Interviewer: Let's start with the surface the binder covers. The target is a GxxExxY protein from Flavobacteriaceae, and the binder is a nanobody. These are the two starting chains, each numbered sequentially from its first residue.
Target: MDDLIYKDALEFEFNENNIHYEREKEYSVNYKNSILKHKFYADFIIHDKIILEIKTVECFNNSHYNQCLNYLKISGNKLAILVNFNLTSLEYKRIVDTKK
Starting binder: QVQLVESGGGSVQAGGSLRLSCAASGSGFILLQVGWFRQAPGKEREGVAALNSLVGSTYYADSVKGRFTVSLDNAKNTVYLQMNSLKPEDTALYYCAAMALNYDARGNVDVPTYWGQGTQVTVSA

In silico complex, binder last:
Amino acid sequence: MDDLIYKDALEFEFNENNIHYEREKEYSVNYKNSILKHKFYADFIIHDKIILEIKTVECFNNSHYNQCLNYLKISGNKLAILVNFNLTSLEYKRIVDTKK
Amino acid sequence: QVQLVESGGGSVQAGGSLRLSCAASGSGFILLQVGWFRQAPGKEREGVAALNSLVGSTYYADSVKGRFTVSLDNAKNTVYLQMNSLKPEDTALYYCAAMALNYDARGNVDVPTYWGQGTQVTVSA
């Protein structure tokens, strides 16, 4: 199942429940007063505070965790939630940037 | 916060049927994934059936495929497990589990997995 369908359905629910969000939020990296070429896109940011990343994988791996950690470092946000839309596991992970 | 309340367990003879219910109650949540798990004495807990609440796709363990049906009433936030052609091997404590996005008016969000207390199903020969 294409994860775009899950994201579309979740976005509908956010609007129905008056949850403030941005979808595919772009994050830039500043280096010596320049914005670097590569951009990062979080699936959702909710109330400008919480990054929500959605996967449809068999299980999470370190690449998934590191992606969320990078989002937290770049954005300055404190919490990312990684959610796996895989019916066999009901898997989620809270990723917190506590190294400040 | 979400509270899961299971019902419908009990005793039945082999070949019989039971329907389990799991009502998700509370405010400020969106159900994402719901499922049924079971644990027989001396065995590990195993997944039985699950459903994606957003798009309706389902999963069944091989041991129950064709006999059990999972469904969701979105209006009531209640998931059902229809168990037909029950066998003594289906005897177990059945748990409802739900992954839900919680939110409140203050902008707090979390996506935990909730578990029910379990309901006993006993199938006699």
């Amino acid at each position: 199942m294409d994860d775009l369908i899950y994201k579309d359905a979740l976005e509908f629910e956010f609007n129905e429940n008056n949850i403030h969000y941005e979808r595919e939020k772009e994050y830039s990296v500043n280096y010596k007063n320049s914005i670097l070429k590569h951009k990062f896109y979080a699936d959702f940011i909710i109330h400008d505070k919480i990054i929500l990343e959605i996967k449809t994988v068999e299980c999470f791996n370190n690449s998934h965790y590191n992606q969320c950690l990078n989002y937290l470092k770049i954005s300055g946000n404190k919490l990312a939630i990684l959610v796996n839309f895989n019916l066999t596991s009901l898997e989620y992970k809270r990723i917190v940037d506590t190294k400040k | 916060q979400v509270q899961l309340v299971e019902s419908g367990g009990g005793s039945v003879q082999a070949g019989g049927s039971l329907r389990l219910s799991c009502a998700a109650s509370g405010s400020g949540f969106i159900l994402l994934q719901v499922g049924w798990f079971r644990q027989a004495p001396g065995k590990e807990r195993e997944g039985v059936a699950a459903l994606n609440s957003l798009v309706g796709s389902t999963y069944y363990a091989d041991s129950v495929k064709g006999r059990f049906t999972v469904s969701l009433d979105n209006a009531k936030n209640t998931v059902y497990l229809q168990m037909n052609s029950l066998k003594p091997e289906d005897t177990a404590l059945y748990y409802c589990a739900a992954m839900a996005l919680n939110y409140d008016a203050r902008g707090n969000v979390d996506v935990p997995t909730y578990w029910g207390q379990g309901t006993q199903v006993t199938v006699s020969a």

Designer: The binder covers a largely greasy surface made of helix, strand and loop. On the target's helices it meets I5, Y6, A9, L10, E13 and F14. On the strands and nearby loops it meets I46, I81, V83, F85, L87, L90 and Y92. Polar anchors sit among these: binder D110 forms a salt bridge with target R94, and binder Y103 hydrogen-bonds to target N17. Every structure and every outcome here is a model's prediction, not a laboratory measurement, so whether any of these designs really binds is unknown.

Interviewer: Take S57R, in CDR2. Is this variant predicted to bind the target less well than the reference, which for now is the starting design?

Designer: S57 only grazes the target's Y6 and L87. No, the variant is predicted to bind just as well, so the reference stays as it is. R57 forms a salt bridge with the target's D2, a sensible pairing of opposite charges, but one that probably adds little here.

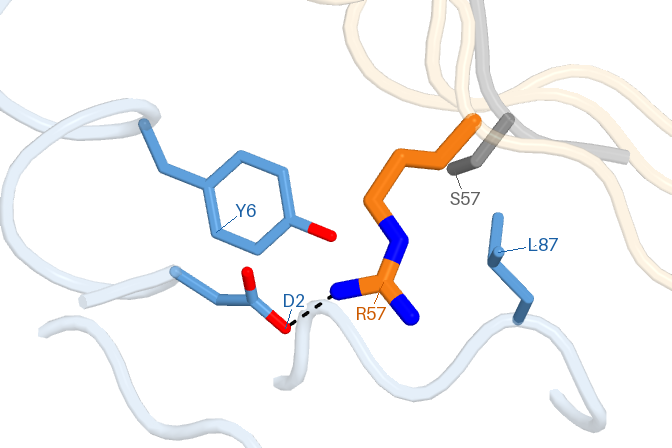
S57R, with the old side chain in gray, the new one in orange and the target's D2, Y6 and L87 in blue. Dashes in these pictures mark polar contacts in a single prediction; the text goes by what most predictions agree on, which may be fewer bonds.

Interviewer: I'm worried that P112S, in CDR3, might wreck the predicted binding. Should I be?

Designer: P112 lightly touches the target's Y92. No, the substitution is predicted to improve binding, and S112 joins the reference. S112 touches Y92 just as lightly, so the gain probably comes from elsewhere. Binder M99 now also packs on F85 and Y92, while Q33 moves its hydrogen bond from the backbone of N84 to that of S89. Q33 loses its packing on L90, and L54 its packing on A9. Replacing a rigid proline may let the loop settle differently.

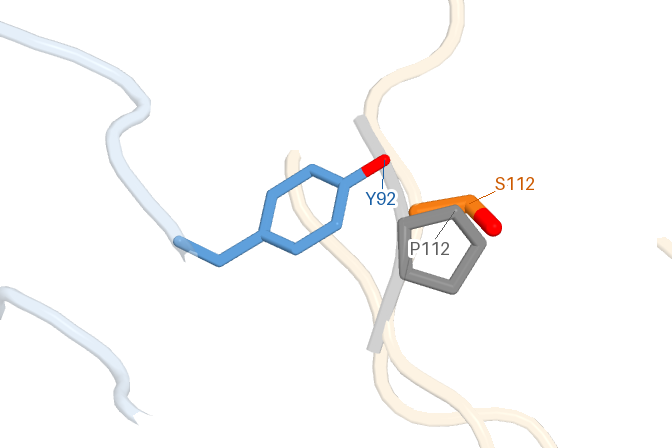
P112S beside the target's Y92.

Interviewer: Rate L32A, in CDR1, as a modification to the reference.

Designer: L32 packs on the target's F85. Harmful, most likely: binding is predicted to be worse, and L32 stays. A32 still reaches F85, but it is smaller and probably buries less greasy surface. Elsewhere, M99 loses Y92, and the backbone of R106 gains a hydrogen bond to H47, which doesn't appear to compensate.

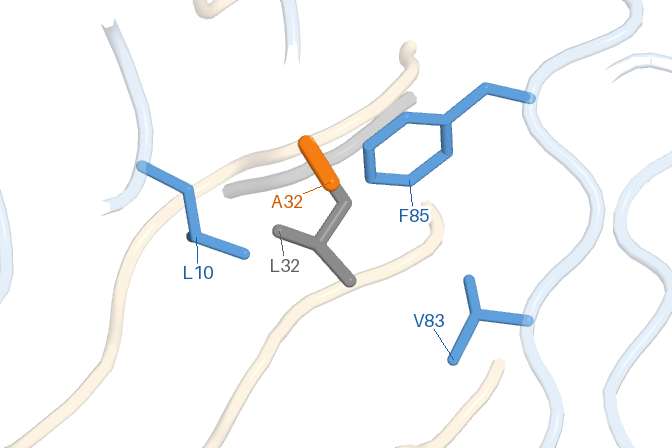
L32A near the target's L10, V83 and F85.

Interviewer: Next is a triple, L32G/L51V/T113D. Is it predicted to make the binder bind better?

Designer: L32 packs on F85, L51 in CDR2 grazes L87, and T113 in CDR3 packs on L90 and hydrogen-bonds to its backbone. No, the variant is predicted to bind far worse, and the reference is unchanged. G32 and V51 have no steady contact with the target, while D113 turns to Y92, packing on it and hydrogen-bonding to it. Losing the side chain at 32 probably hurts, since L32A alone was unfavorable, but the other two shares can't be separated.

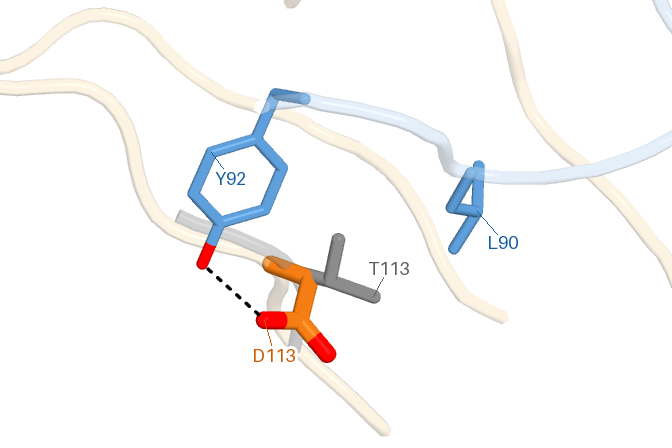
T113D, from the triple variant, with the target's L90 and Y92.

Interviewer: What does V55T, in CDR2, do to predicted binding?

Designer: V55 packs on the target's I5 and Y6. The substitution is predicted to weaken binding, so V55 is kept. T55 packs on the same two residues, so the contacts alone don't explain the loss. Threonine is close to valine in size but more polar, which probably suits this greasy spot less well.

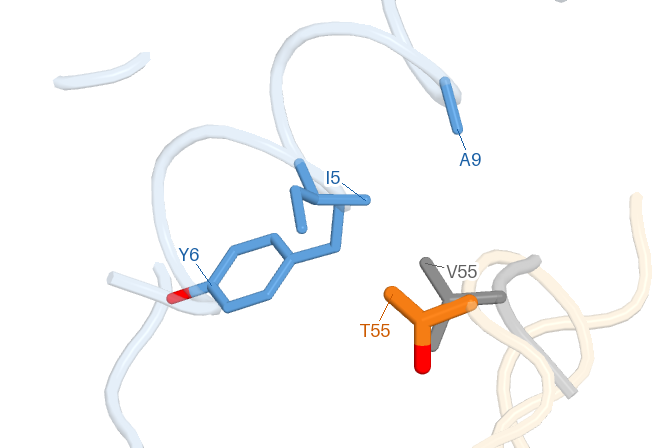
V55T against the target's I5, Y6 and A9.

Interviewer: Is the L54Y/S57V/S112W variant predicted to bind less well than the reference?

Designer: L54, in CDR2, packs on the target's L10 and F85. S57 grazes M1, Y6 and L87, and S112 grazes Y92. Yes, less well, according to the prediction, and none of the three is carried forward. Y54 shifts to A9 and E13, with a hydrogen bond to E13. V57 packs on L87, and W112 still only grazes Y92. Giving up L10 and F85 at position 54 may be part of the cost, but the trial can't isolate it.

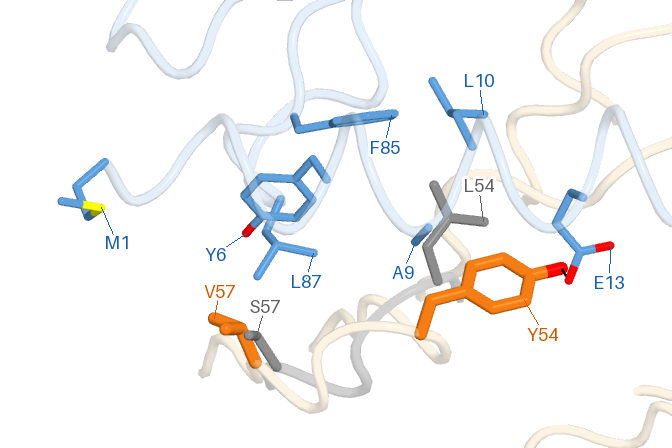
L54Y and S57V with the target's M1, Y6, A9, L10, E13, F85 and L87.

Interviewer: I'm worried G107P, in CDR3, might wreck the predicted binding. Should I be?

Designer: G107 sits lightly against the target's H47, K49 and I50. Yes, binding is predicted to worsen by a large margin, and G107 stays. The model can't place this variant reliably on the target, so there are no new contacts to interpret. Proline is far stiffer than glycine, and the loop probably can't take the shape it needs.

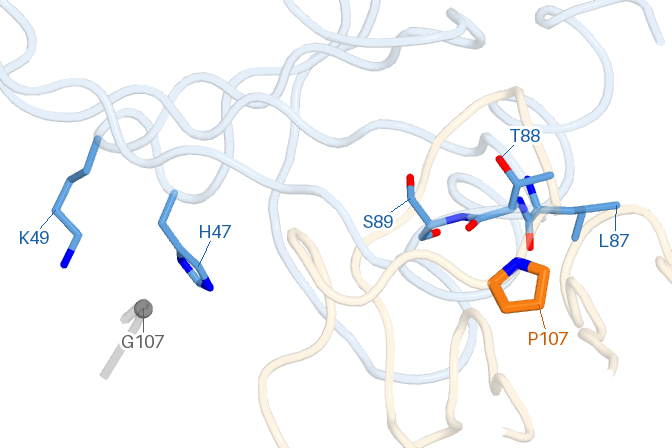
G107P laid onto the earlier design's pose, near the target's H47, K49, L87, T88 and S89.

Interviewer: How would you rate N52S, in CDR2?

Designer: N52 packs on the target's Y6. Beneficial, most likely: binding is predicted to be better, and S52 joins S112 in the reference. S52 also packs on Y6. Around it, Q33 regains L90 but loses F85, M99 loses F85, N108 gains a hydrogen bond to K49, and T113 loses its bond to the backbone of L90. That mixed picture doesn't clearly explain the gain.

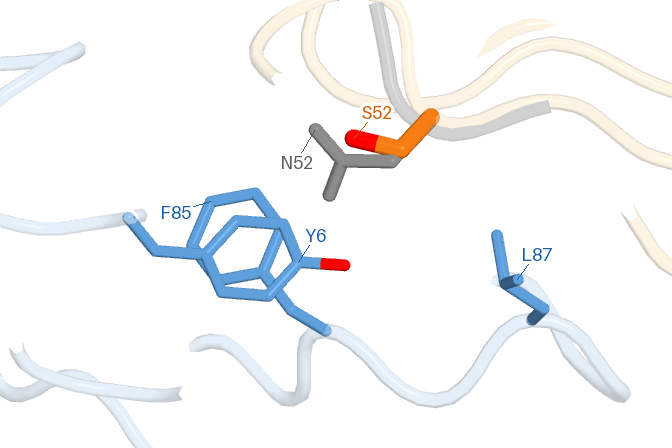
N52S with the target's Y6, F85 and L87.

Interviewer: Quick question: is T58Q, also in CDR2, predicted to make the binder bind better?

Designer: T58 just brushes the target's L87. No, binding is predicted to stay about the same, and T58 remains. Q58 brushes L87 in much the same way, so the longer polar side chain seems to find nothing new to hold.

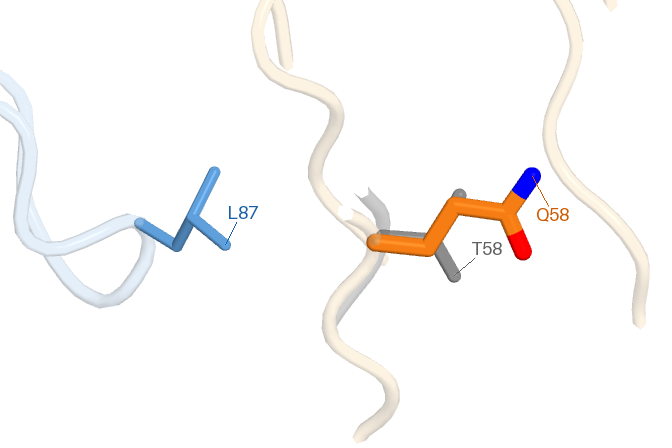
T58Q beside the target's L87.

Interviewer: What does V109M, in CDR3, do to predicted binding?

Designer: V109 packs on the target's I46. Nothing notable: binding is predicted to hold steady, and V109 is kept. M109 reaches I50 and I81 as well as I46. The longer greasy side chain fits, but the extra contacts apparently bring no net benefit.

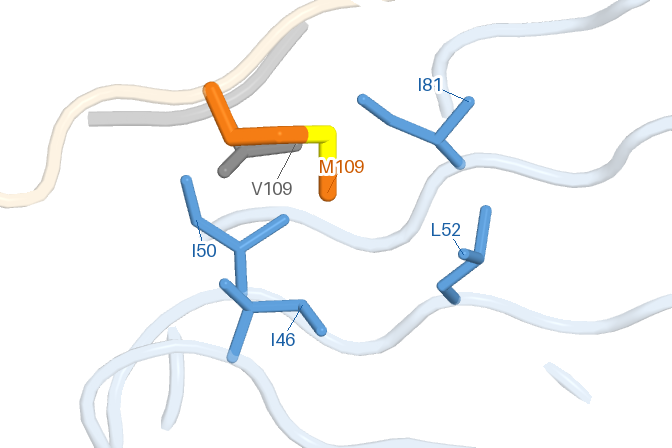
V109M among the target's I46, I50, L52 and I81.

Interviewer: Is the L54W/A97L/V111M variant predicted to bind less well than the reference?

Designer: L54 packs on the target's Y6, L10 and F85. In CDR3, A97 grazes L90, and V111 packs on I81, V83 and Y92. Yes, far less well, by the prediction, and all three substitutions are dropped. W54 keeps the old contacts and adds A9 and E13, L97 packs on L90, and M111 keeps its neighbors while its backbone bonds to Y92. More contact doesn't mean better predicted binding here. Three larger side chains may crowd the interface, though no single one can be blamed.

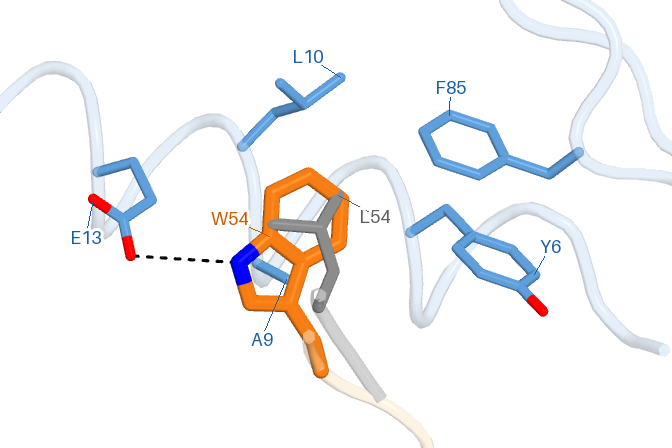
L54W with the target's Y6, A9, L10, E13 and F85.

Interviewer: Should I worry about Y59F/N108L/V109R?

Designer: Y59, in CDR2, packs on the target's L87 and T88. In CDR3, N108 hydrogen-bonds to K49 and V109 packs on I46. Yes, binding is predicted to worsen, and the reference stands. F59 keeps both contacts, and L108 packs on I46 and I50. R109 loses I46 and only grazes I50 and R94, while binder R106 now sits near K49, another positive charge. Arginine's charge probably suits position 109 poorly, but the three effects remain mixed.

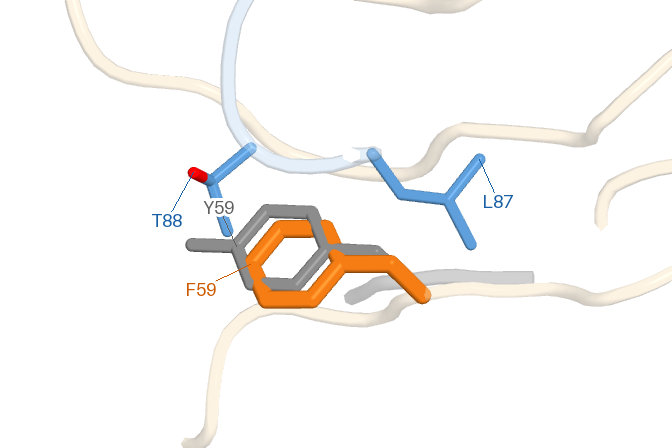
Y59F with the target's L87 and T88.

Interviewer: Rate Y59I on its own.

Designer: Y59 packs on L87 and T88. Neutral, most likely: predicted binding is about the same, and Y59 stays. I59 packs on the same pair, so a greasy side chain without a ring seems adequate. N108 also loses its hydrogen bond to K49, with no penalty apparent in the prediction.

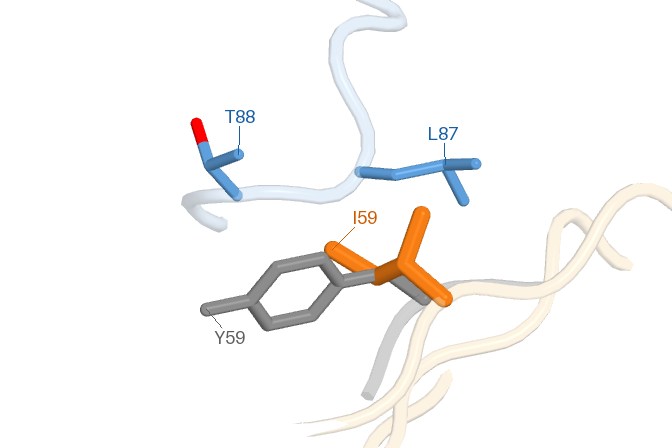
Y59I with the target's L87 and T88.

Interviewer: Is V111E, in CDR3, predicted to make the binder bind better?

Designer: V111 packs on the target's I81, V83 and Y92. No, it is predicted to bind far worse, and V111 is kept. E111 still packs on V83 and Y92 but loses I81, while Q33 loses L90 and M99 loses Y92. Burying a negative charge among greasy residues is probably costly.

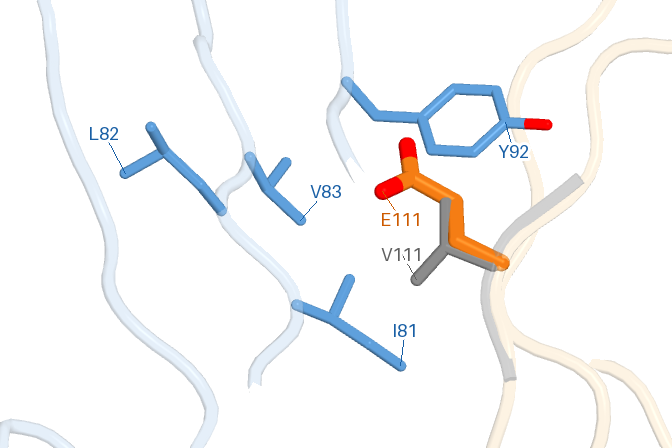
V111E near the target's I81, L82, V83 and Y92.

Interviewer: And I30H, in CDR1? What does it do to predicted binding?

Designer: I30 packs on the target's E13 and F14. The substitution is predicted to weaken binding sharply, so I30 remains. H30 hydrogen-bonds to N17 but no longer packs on E13 or F14. A polar contact probably can't repay the lost greasy packing.

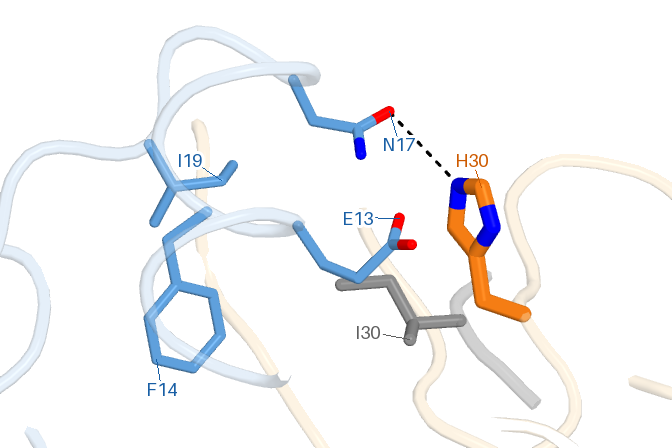
I30H with the target's E13, F14, N17 and I19.

Interviewer: Is the N108W variant predicted to bind less well than the reference?

Designer: N108 hydrogen-bonds to the target's K49. No, it is predicted to bind just as well, and N108 stays in the reference. W108 gives up that bond and only grazes I50 and L79. The bond to K49 therefore seems dispensable.

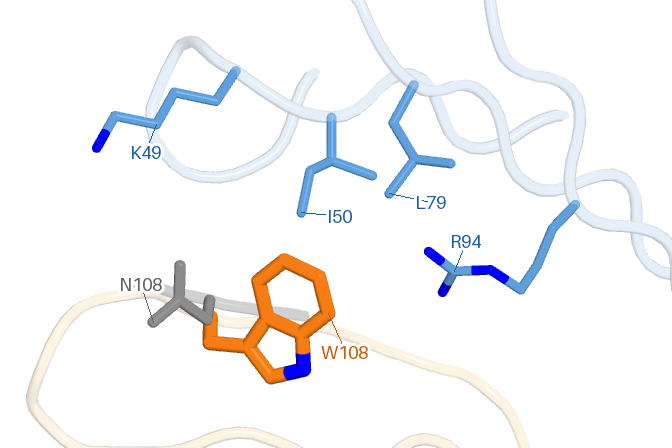
N108W near the target's K49, I50, L79 and R94.

Interviewer: I30N/G107S/V109L: should I be worried?

Designer: I30 packs on E13 and F14, G107 lies lightly against H47, K49 and I50, and V109 packs on I46. Yes, binding is predicted to be far worse, and nothing is carried forward. N30 packs on E13 and hydrogen-bonds to it but loses F14, S107 packs on H47, and L109 packs on F14 and I46. As with I30H, a polar residue at 30 is a likely contributor, though the trial doesn't isolate it.

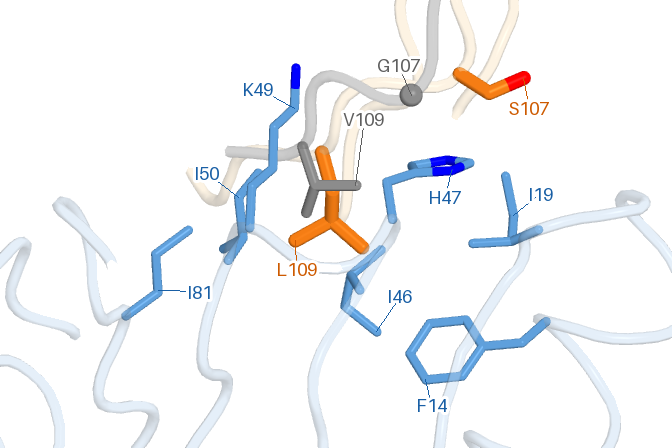
V109L and G107S with the target's F14, I19, I46, H47, K49, I50 and I81.

Interviewer: Rate Y103D, in CDR3.

Designer: Y103 packs on the target's N17 and I19 and hydrogen-bonds to N17. Neutral, most likely: binding is predicted to be unchanged, and Y103 stays. D103 packs on I19 and H47 and hydrogen-bonds to H47. One polar partner replaces another, which may be why little changes.

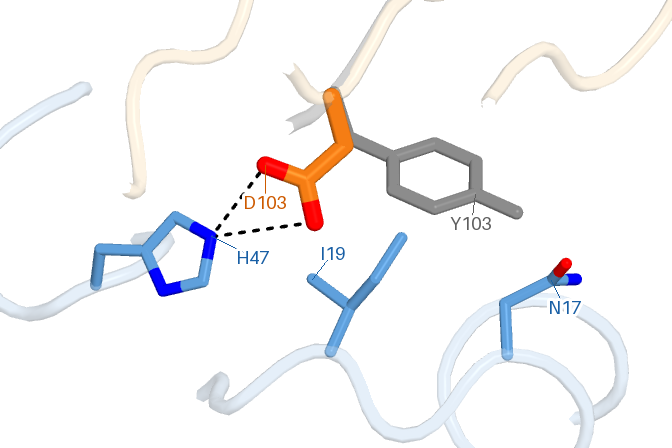
Y103D with the target's N17, I19 and H47.

Interviewer: Is L101F/R106A/T113I, all in CDR3, predicted to make the binder bind better?

Designer: L101 packs on the target's F14, R106 grazes K49, and T113 packs on L90. Yes, predicted binding goes up, and all three join the reference. F101 packs on F14, I19, I46 and L52, A106 still grazes K49, and I113 packs on L90 and Y92. V109 also gains I50, while N108 loses its bond to K49. The larger greasy side chains at 101 and 113 probably help, but the three shares can't be separated.

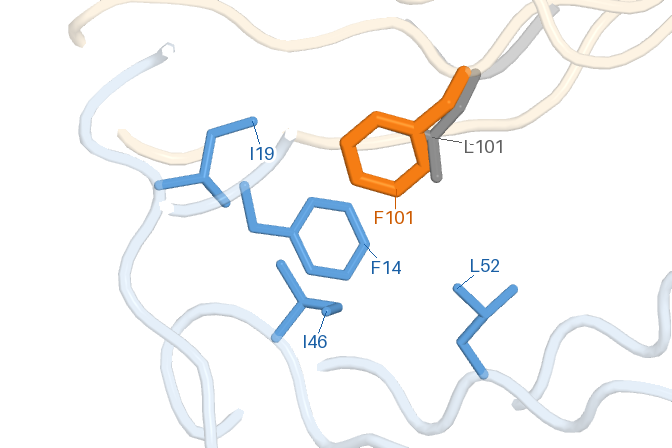
L101F among the target's F14, I19, I46 and L52.

Interviewer: So which design is the overall best by these predictions?

Designer: This one, carrying N52S, L101F, R106A, P112S and T113I. It is predicted to bind far better than the starting design.
Best design: QVQLVESGGGSVQAGGSLRLSCAASGSGFILLQVGWFRQAPGKEREGVAALSSLVGSTYYADSVKGRFTVSLDNAKNTVYLQMNSLKPEDTALYYCAAMAFNYDAAGNVDVSIYWGQGTQVTVSA

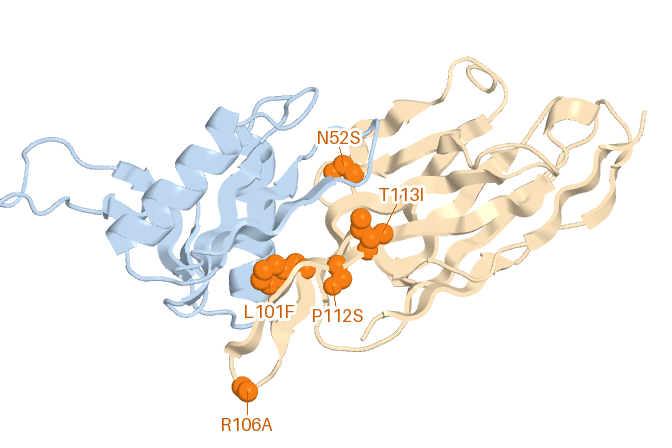
The whole final complex, with the target in pale blue, the binder in pale orange and the side chains that differ from the start as orange spheres.

Interviewer: What does this target want from a binder?

Designer: The predictions favor greasy side chains that fit closely. Position 30 wants isoleucine against F14, and polar replacements there look costly. Position 32 wants leucine's bulk against F85, 55 prefers valine to threonine, and 111 wants valine rather than a buried charge. Leucine at 54 looks best left alone, though both aromatic replacements were tried only in groups. Phenylalanine at 101 and isoleucine at 113 look favorable, with the same caution.

Loop shape seems to matter too. The predictions favor glycine at 107 and strongly disfavor proline there, while at 112 they prefer serine to proline. They also prefer serine to asparagine at 52, for reasons the contacts don't settle.

Other positions are forgiving. Single substitutions at 57, 58, 59, 103, 108 and 109 leave predicted binding about level, though arginine at 109 appears only in a losing group. The salt bridge from D110 to R94 and the hydrogen bond from Q33 persist in the best design, but neither residue was itself varied, so their importance is untested.

What to avoid, then, is polarity or charge facing the greasy patches, stiffness at 107, and the assumption that a bigger side chain or an extra contact must help.